Tuning a minibinder against a bacterial nucleotide-binding protein

The target is a bacterial protein containing a CobQ/CobB/MinD/ParA nucleotide binding domain. Its site combines a hydrophobic patch between helices with neighboring loops rich in polar and charged residues.

Target sequence: MKNKKIVFANQKGGVGKSTLCILFANYLAAKGKDVCIIDTDLQKTILMQRRKDKLIYEGEEEPYNVQDFDVTDVETMQTLVDSASQVEGYVLFDSPGNISEDGLAPLFVGADYIVCPYEYEDKALDSTGVFVQVLNVLREHNPQMNAQLFFVPNRIDPRIGTAEEQEMWRRTDEVFGNFGRVTPVVNSRATLKRTNTFELLGTQRDAVKKAFDYMLRRMK

The binder is a helical, 89-residue miniprotein that lays its first helix across this site, with further contacts from its third and fourth.

Starting binder sequence: MSERERQSIAAFLFLMLVLELILAEEEGASEEEKRELREKLGEAARNLGPVAEEALRIAREMEEEVRRGNGERARELAERLAELIRSAR

Structure prediction before any mutation:
Amino acid sequence: MKNKKIVFANQKGGVGKSTLCILFANYLAAKGKDVCIIDTDLQKTILMQRRKDKLIYEGEEEPYNVQDFDVTDVETMQTLVDSASQVEGYVLFDSPGNISEDGLAPLFVGADYIVCPYEYEDKALDSTGVFVQVLNVLREHNPQMNAQLFFVPNRIDPRIGTAEEQEMWRRTDEVFGNFGRVTPVVNSRATLKRTNTFELLGTQRDAVKKAFDYMLRRMK
Amino acid sequence: MSERERQSIAAFLFLMLVLELILAEEEGASEEEKRELREKLGEAARNLGPVAEEALRIAREMEEEVRRGNGERARELAERLAELIRSAR
């Protein structure tokens, strides 16, 4: 099986990078793929979720490993990425979000894919534009960098939206489409708030299927 | 660590601090938090070489344009900043 390193990075929002990371790991596990998560988030969101889930799913086999790792110096982070490259299957990194640490550079440079959720209700388009420029500079300084960028639109409000709102959403997708591939929308629902690290609920699968199948077809 | 890697890390850190400052503006962070970020940005700029002063000027203009709600202008400045840093050796 081919190694794939996938970094989940974002601005803040309802369906955050950690939630999408867990859902994608569950989606891969349900398809019989080898997957593990390296939680480099400052809050260790996924690690904490796994610890809580073990109490609820006592006696059940963990469908994949969740390991924590604190972002540190560039050399140590490069060693982590090199080690992750030797793992068969999918290695998912939950990045620490928007903190500035030089140790993050090896993670982005070494990624095969970078997944960025965004929310239509969020006004963080300016920061996303800056993040794209960060990646462009890294590519220019690191010719070996081949990371492909996915933007995952997330709609928190269940309303259909007015014609004006729908047009704004379309324009937002076009802006992100200039920098990477925009997936089908993920509609955030109460069921996504109950994400766990052991199983993918049917309603959760339905909510993410279009976006995740879009990504998987392009990760071959 | 090679010279190329050092330059890449310096550029990366500076731009990540710019990103952090822009997010702070968008989220309405305190002036104290933004001041601390600007100090870190100034320190990181020292590793950019001769473009440091221009890079800081562009970053501060970006912060101001975001504060004024001029997102399109801020994105243009982000492209300009990236080009400036790319041109440095």

All structures and outcomes here are computed predictions, not laboratory measurements. Each mutant is built on and compared with the best binder so far, called the template, and mutations always refer to the binder.

1. Do Glu20Trp and Glu27Lys weaken or strengthen the binder's grip? They are predicted to weaken it greatly. On the template's first helix, Glu20 hydrogen-bonds to the target's Ser100, and Glu27 forms a salt bridge with the target's Lys12. The mutant has no reliable bound structure, so its contacts are unknown. Plausibly, tryptophan is too bulky for the polar loop, while the new lysine is repelled by Lys12.

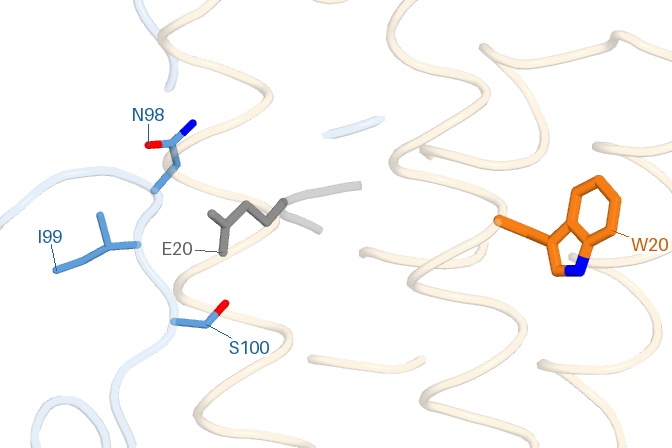
Glu20Trp is overlaid on the template's pose, with the old side chain gray, the new one orange, and target residues Asn98, Ile99 and Ser100 blue. In every panel, a dashed line is a polar contact in that particular model; a bond that most other predictions lack is treated as absent in the text.

2. The Leu15Pro, Glu26Lys mutant and the template bind about equally: true or false? False; the mutant is predicted to bind far worse. The binder's Leu15 rests against target Val134 and Val137, while its Glu26 hydrogen-bonds to the backbone of target Asp126 and Ser127. No dependable pose emerges for the mutant. Proline probably disrupts the first helix, and a lysine side chain cannot accept hydrogen bonds as glutamate does.

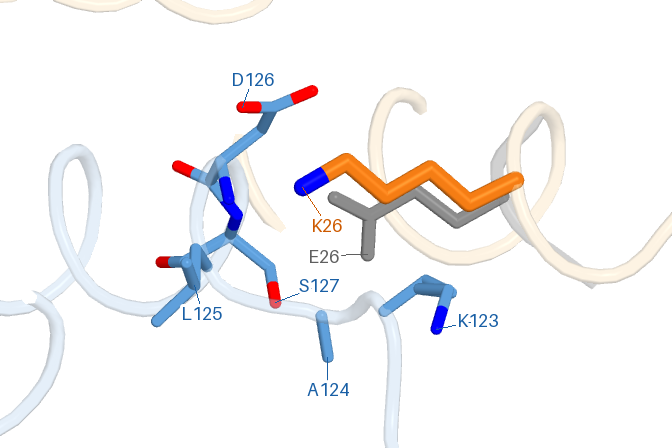
Glu26Lys is overlaid on the template's pose beside target residues Lys123 through Ser127.

3. After Phe12Val, Val66Ile and Ala82Arg, how well does the binder bind? Far less well, the prediction says. Phe12, on the first helix, nestles among the target's Leu104, Ala105, Phe108, Val134 and Leu138. Val66 on the third helix touches target Asp126, and Ala82 on the fourth touches target Gln133. The mutant's placement is uncertain. Valine likely underfills the hydrophobic pocket, though the other mutations may share the blame.

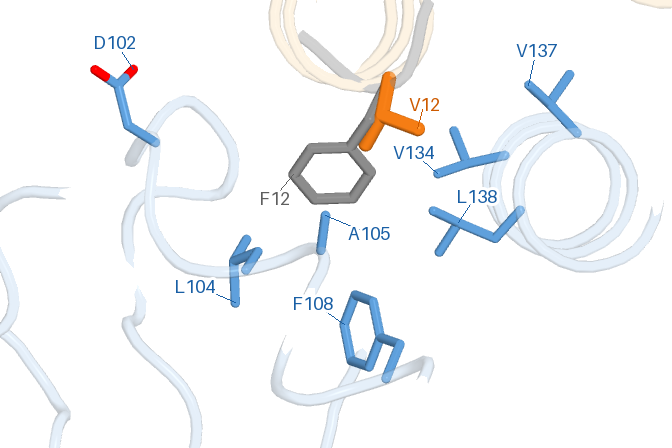
Phe12Val is shown with target residues including Leu104, Phe108, Val134 and Leu138.

4. Leu17Gln with Glu26Tyr: good idea or bad idea? Bad idea; predicted binding drops. In the template, Leu17 lies against the target's Ser100, and Glu26 reaches the start of the target helix carrying Asp126 and Ser127. Exposed backbone NH groups at the start of a helix generally welcome a carboxylate, which tyrosine lacks. That may explain the loss, but there is no trustworthy mutant pose to check.

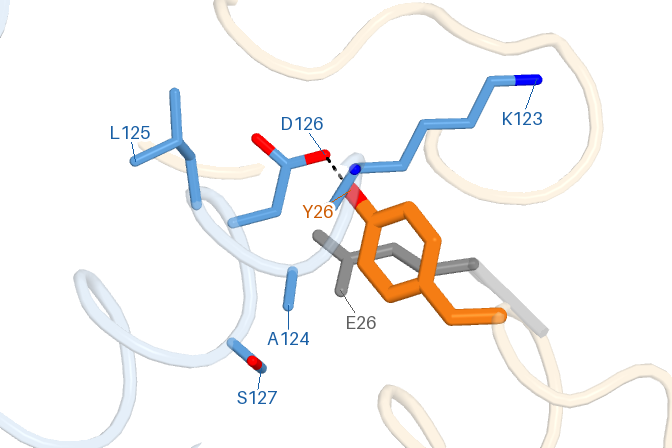
Glu26Tyr appears beside target residues Lys123 through Ser127.

5. Would Met16Ile and Glu27Met loosen or tighten the binder's hold? They loosen the modelled hold sharply. Met16, midway along the first helix, spans the target's Ser100 and Val134. The mutant cannot be placed with confidence, but a shorter, branched isoleucine may fail to cover that distance. Methionine at binder position 27 also has no charge to offer the target's Lys12.

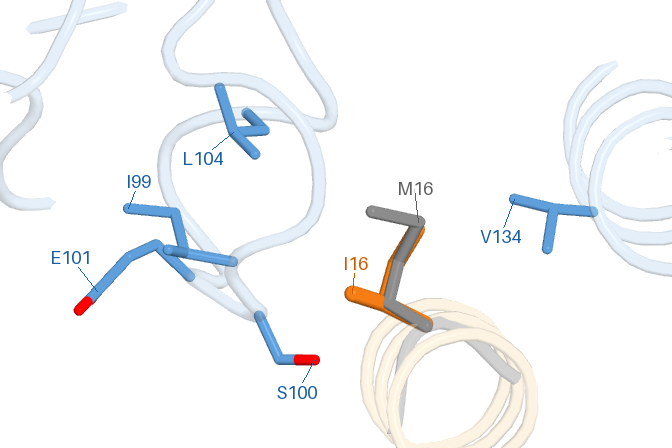
Met16Ile is overlaid on the template's pose near target Ser100, Leu104 and Val134.

6. Is it true that Met1Asn with Leu15Val leaves binding about the same? No; the computed binding is much worse. The binder's Met1, in a loop at the chain's tip, touches target Val74, and its Leu15 covers target Val134 and Val137. Both mutations remove hydrophobic surface that faces valines, a reasonable explanation even though the new contacts are unresolved.

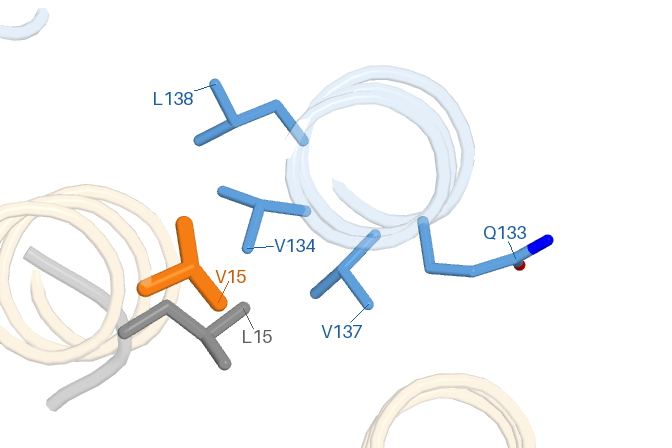
Leu15Val is shown with target Gln133, Val134, Val137 and Leu138.

7. How does the binder fare after Glu27Ala and Arg86Glu? It is expected to bind much less well. Each original residue makes a salt bridge, Glu27 with target Lys12 and the fourth helix's Arg86 with target Glu140. The mutant finds no convincing pose. Alanine cannot keep the first bridge, and glutamate presumably turns the second into repulsion.

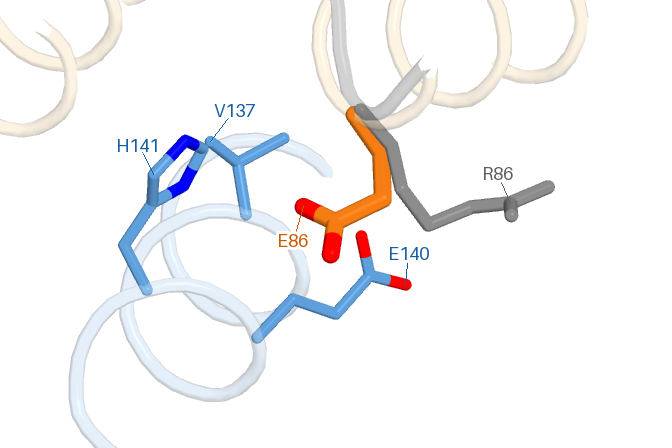
Arg86Glu is overlaid on the template's pose near target Val137, Glu140 and His141.

8. Are Ile9Val, Glu20Ile and Glu26Arg a good idea for binding? A bad one; predicted affinity falls steeply. The binder's Ile9 sits against target Val74 and Asp102, and valine shortens its reach. The other mutations remove the carboxylates that hydrogen-bond around target Ser100 and Ser127. With no reliable pose, these possible causes cannot be separated. The starting design remains the template.

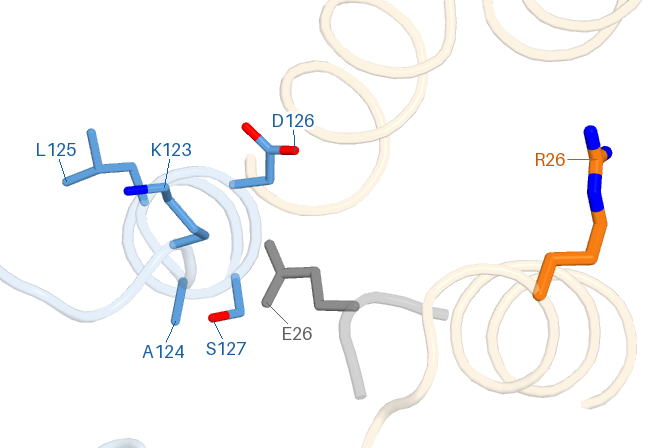
Glu26Arg is overlaid on the template's pose beside target residues Lys123 through Ser127.

9. Do Leu23Asn and Val66Ala weaken or strengthen the grip? They strengthen the predicted grip, and both enter the template. On the first helix, Leu23 leans on target Gln11 and Ser127, whereas Asn23 hydrogen-bonds to Ser127 and the Gln11 backbone and touches target Lys12. Ala66 gives up valine's contact with target Asp126, and the binder's Ile22 also loses contacts. The new hydrogen bonds may outweigh those losses, but neither mutation is tested alone.

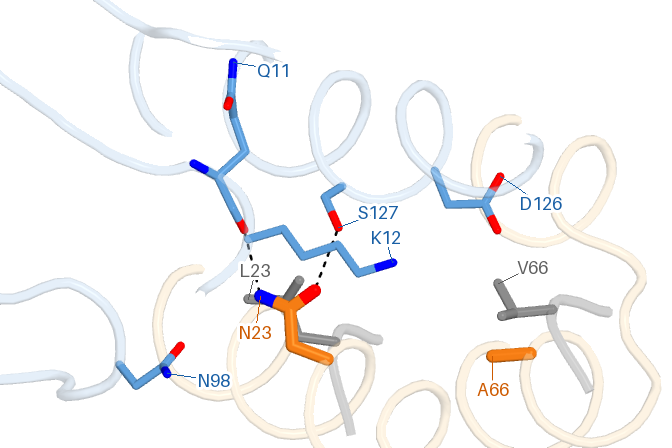
Leu23Asn and Val66Ala are shown with target Gln11, Lys12, Asn98, Asp126 and Ser127.

10. True or false: the Phe12Val, Asn23Leu mutant binds about as well as the new template? False; it is predicted to bind far worse. Leucine cannot make Asn23's side-chain hydrogen bonds, and valine removes the ring from the target's hydrophobic pocket. No clear pose emerges. Since the starting design docks with Leu23, Phe12Val is the stronger suspect.

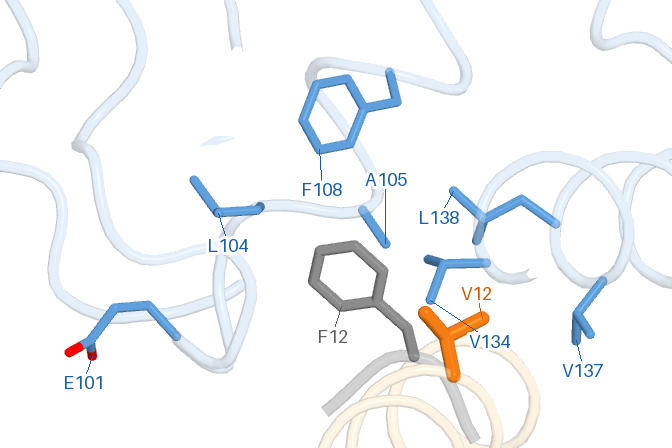
Phe12Val appears among target residues including Leu104, Ala105, Phe108 and Leu138.

11. With Gln7Glu, Phe12Tyr and Asn23Ile, how well does the binder bind? Less well than the template, by prediction. Binder position 7 only grazes target His141 either way. Tyr12 keeps the hydrophobic contacts but loses target Asp102, and Ile23 trades hydrogen bonds for packing against target Asn98 and Ser127. The binder's Arg86 also loses its salt bridge. Tyrosine's hydroxyl may sit poorly in a greasy pocket, although its effect is not isolated.

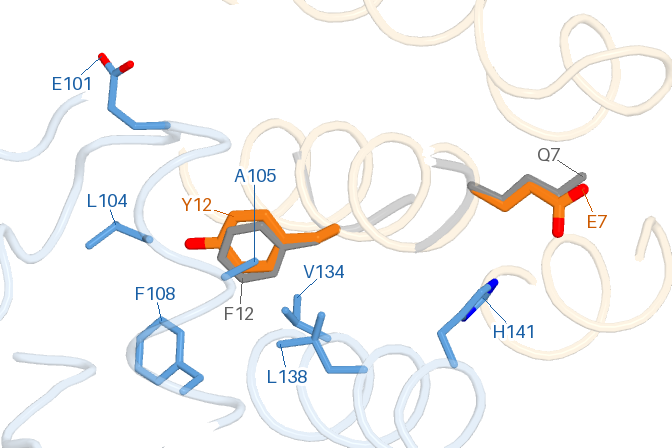
Phe12Tyr and Gln7Glu are shown with target residues including Leu104, Phe108, Leu138 and His141.

12. Leu19Ala plus Ala66Val: good or bad for binding? Good; computed affinity rises, and this mutant becomes the template. On the first helix, Leu19 touches target Gln11, Ser127, Val130 and Phe131, while Ala19 mainly keeps Val130. Val66 regains target Asp126. Meanwhile, the binder's Met16, Val18 and Ile22 pick up target Phe131, Val130 and Asp126, respectively. A smaller residue at position 19 may let its neighbors settle closer, though the restored valine could also contribute.

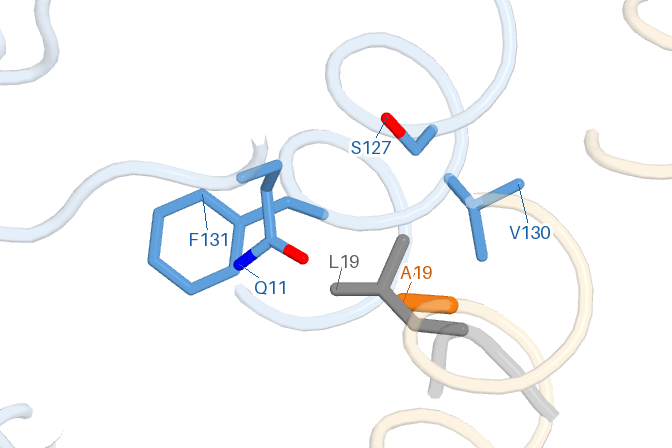
Leu19Ala is shown with target Gln11, Ser127, Val130 and Phe131.

13. Is the grip weaker or stronger with Glu79Lys and Arg89Gly? It is predicted to be stronger, so both carry forward. Position 79, on the fourth helix, only brushes target Gln133 before and after, and the terminal Gly89 loses most of arginine's contact with target His141. Elsewhere, the binder's Glu26 gains a hydrogen bond to the backbone of target Leu125, while its Arg75 loses a salt bridge to target Asp126. These contacts do not clearly explain the gain.

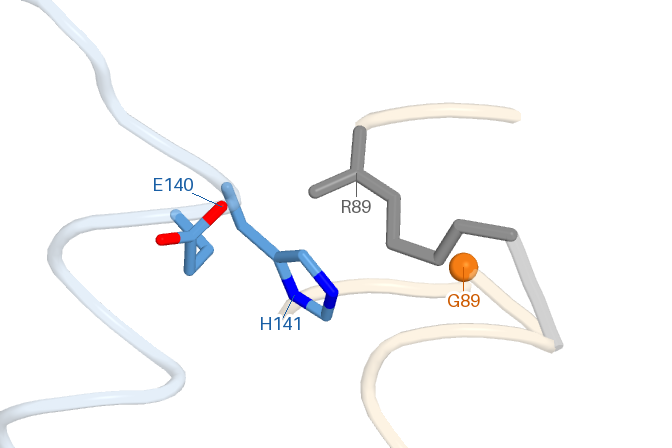
Arg89Gly appears beside target Glu140 and His141.

14. The Val18Tyr, Glu26Ser mutant matches the template: true or false? False; its modelled binding is far worse. Tyr18 touches target Val130, just as valine does. Ser26, however, reaches only target Lys123, giving up glutamate's salt bridge to target Lys12 and its hydrogen bonds to target Leu125, Asp126 and Ser127. Serine is uncharged and probably too short for this job, though the bulkier Tyr18 may cost something too.

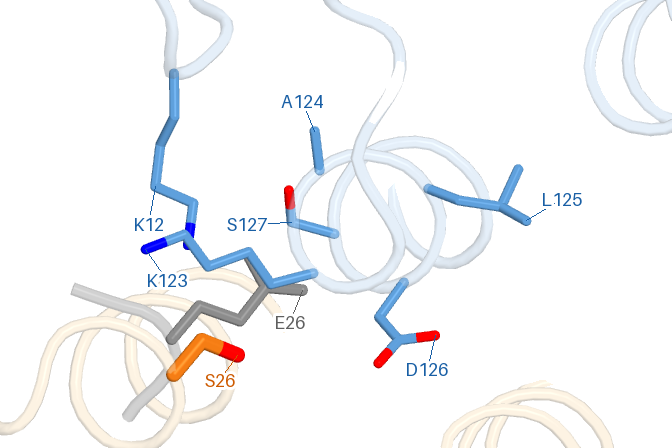
Glu26Ser is shown with target Lys12 and Lys123 through Ser127.

15. After Asn23Leu, Glu27Asp and Gly89Arg, how well does the binder bind? Better than before, the prediction says, and all three are kept. Leu23 exchanges hydrogen bonds to target Lys12 and Asn98 for packing against them. Asp27 forms a salt bridge with Lys12, which the template's Glu27 hardly reaches, despite sitting near the like charge of target Asp122. Arg89 hydrogen-bonds to target His141. The new polar contacts may more than repay those lost, but the credit belongs to the set.

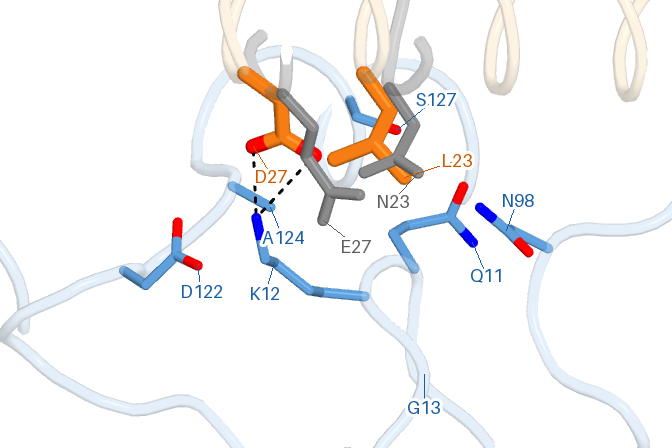
Asn23Leu and Glu27Asp are shown with target residues including Lys12, Asn98, Asp122 and Ser127.

Mutant 15 is the best design overall, with a confidently modelled interface and far better predicted binding than the start. Positions 23, 66 and 89 have returned to their starting residues, leaving Leu19Ala, Glu27Asp and Glu79Lys as the net changes.

Final binder sequence: MSERERQSIAAFLFLMLVAELILAEEDGASEEEKRELREKLGEAARNLGPVAEEALRIAREMEEEVRRGNGERARELAKRLAELIRSAR

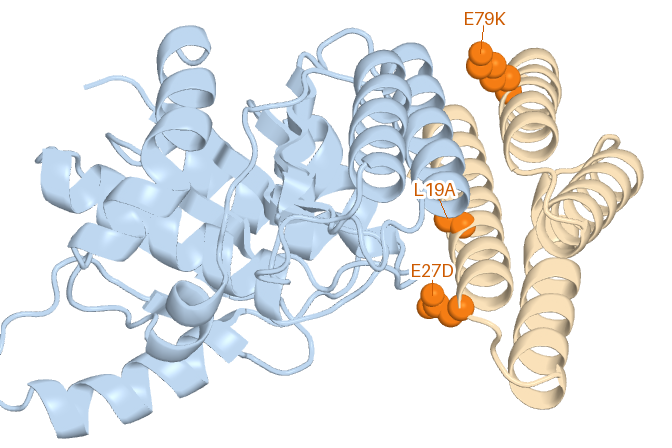
The final complex shows the target in pale blue and the binder in pale orange, with side chains that differ from the start as orange spheres.

So what does this target want? The predictions favor a first helix with a hydrophobic face: Phe12 in the pocket around target Phe108, and Leu15 and Met16 against target Val134. Further along, they favor a small Ala19 and acidic side chains. Glu20 lies along the target's Asn98 to Ser100 loop, Glu26 hydrogen-bonds to the target backbone from Leu125 to Ser127, and Asp27 pairs with target Lys12. Binder position 23 accommodates leucine or asparagine depending on its company, while Arg75, Arg86 and Arg89 meet the target's Asp126, Glu140 and His141, respectively.

The predictions disfavor mutants that shrink Phe12 or add a hydroxyl to it, put proline or valine at position 15, branch the side chain at 16, reverse the charge at 86, or remove the acid at 20, 26 or 27. Every mutation comes with companions, so the firmest advice is what recurs: keep phenylalanine at 12, glutamate at 26 and a negative charge at 27.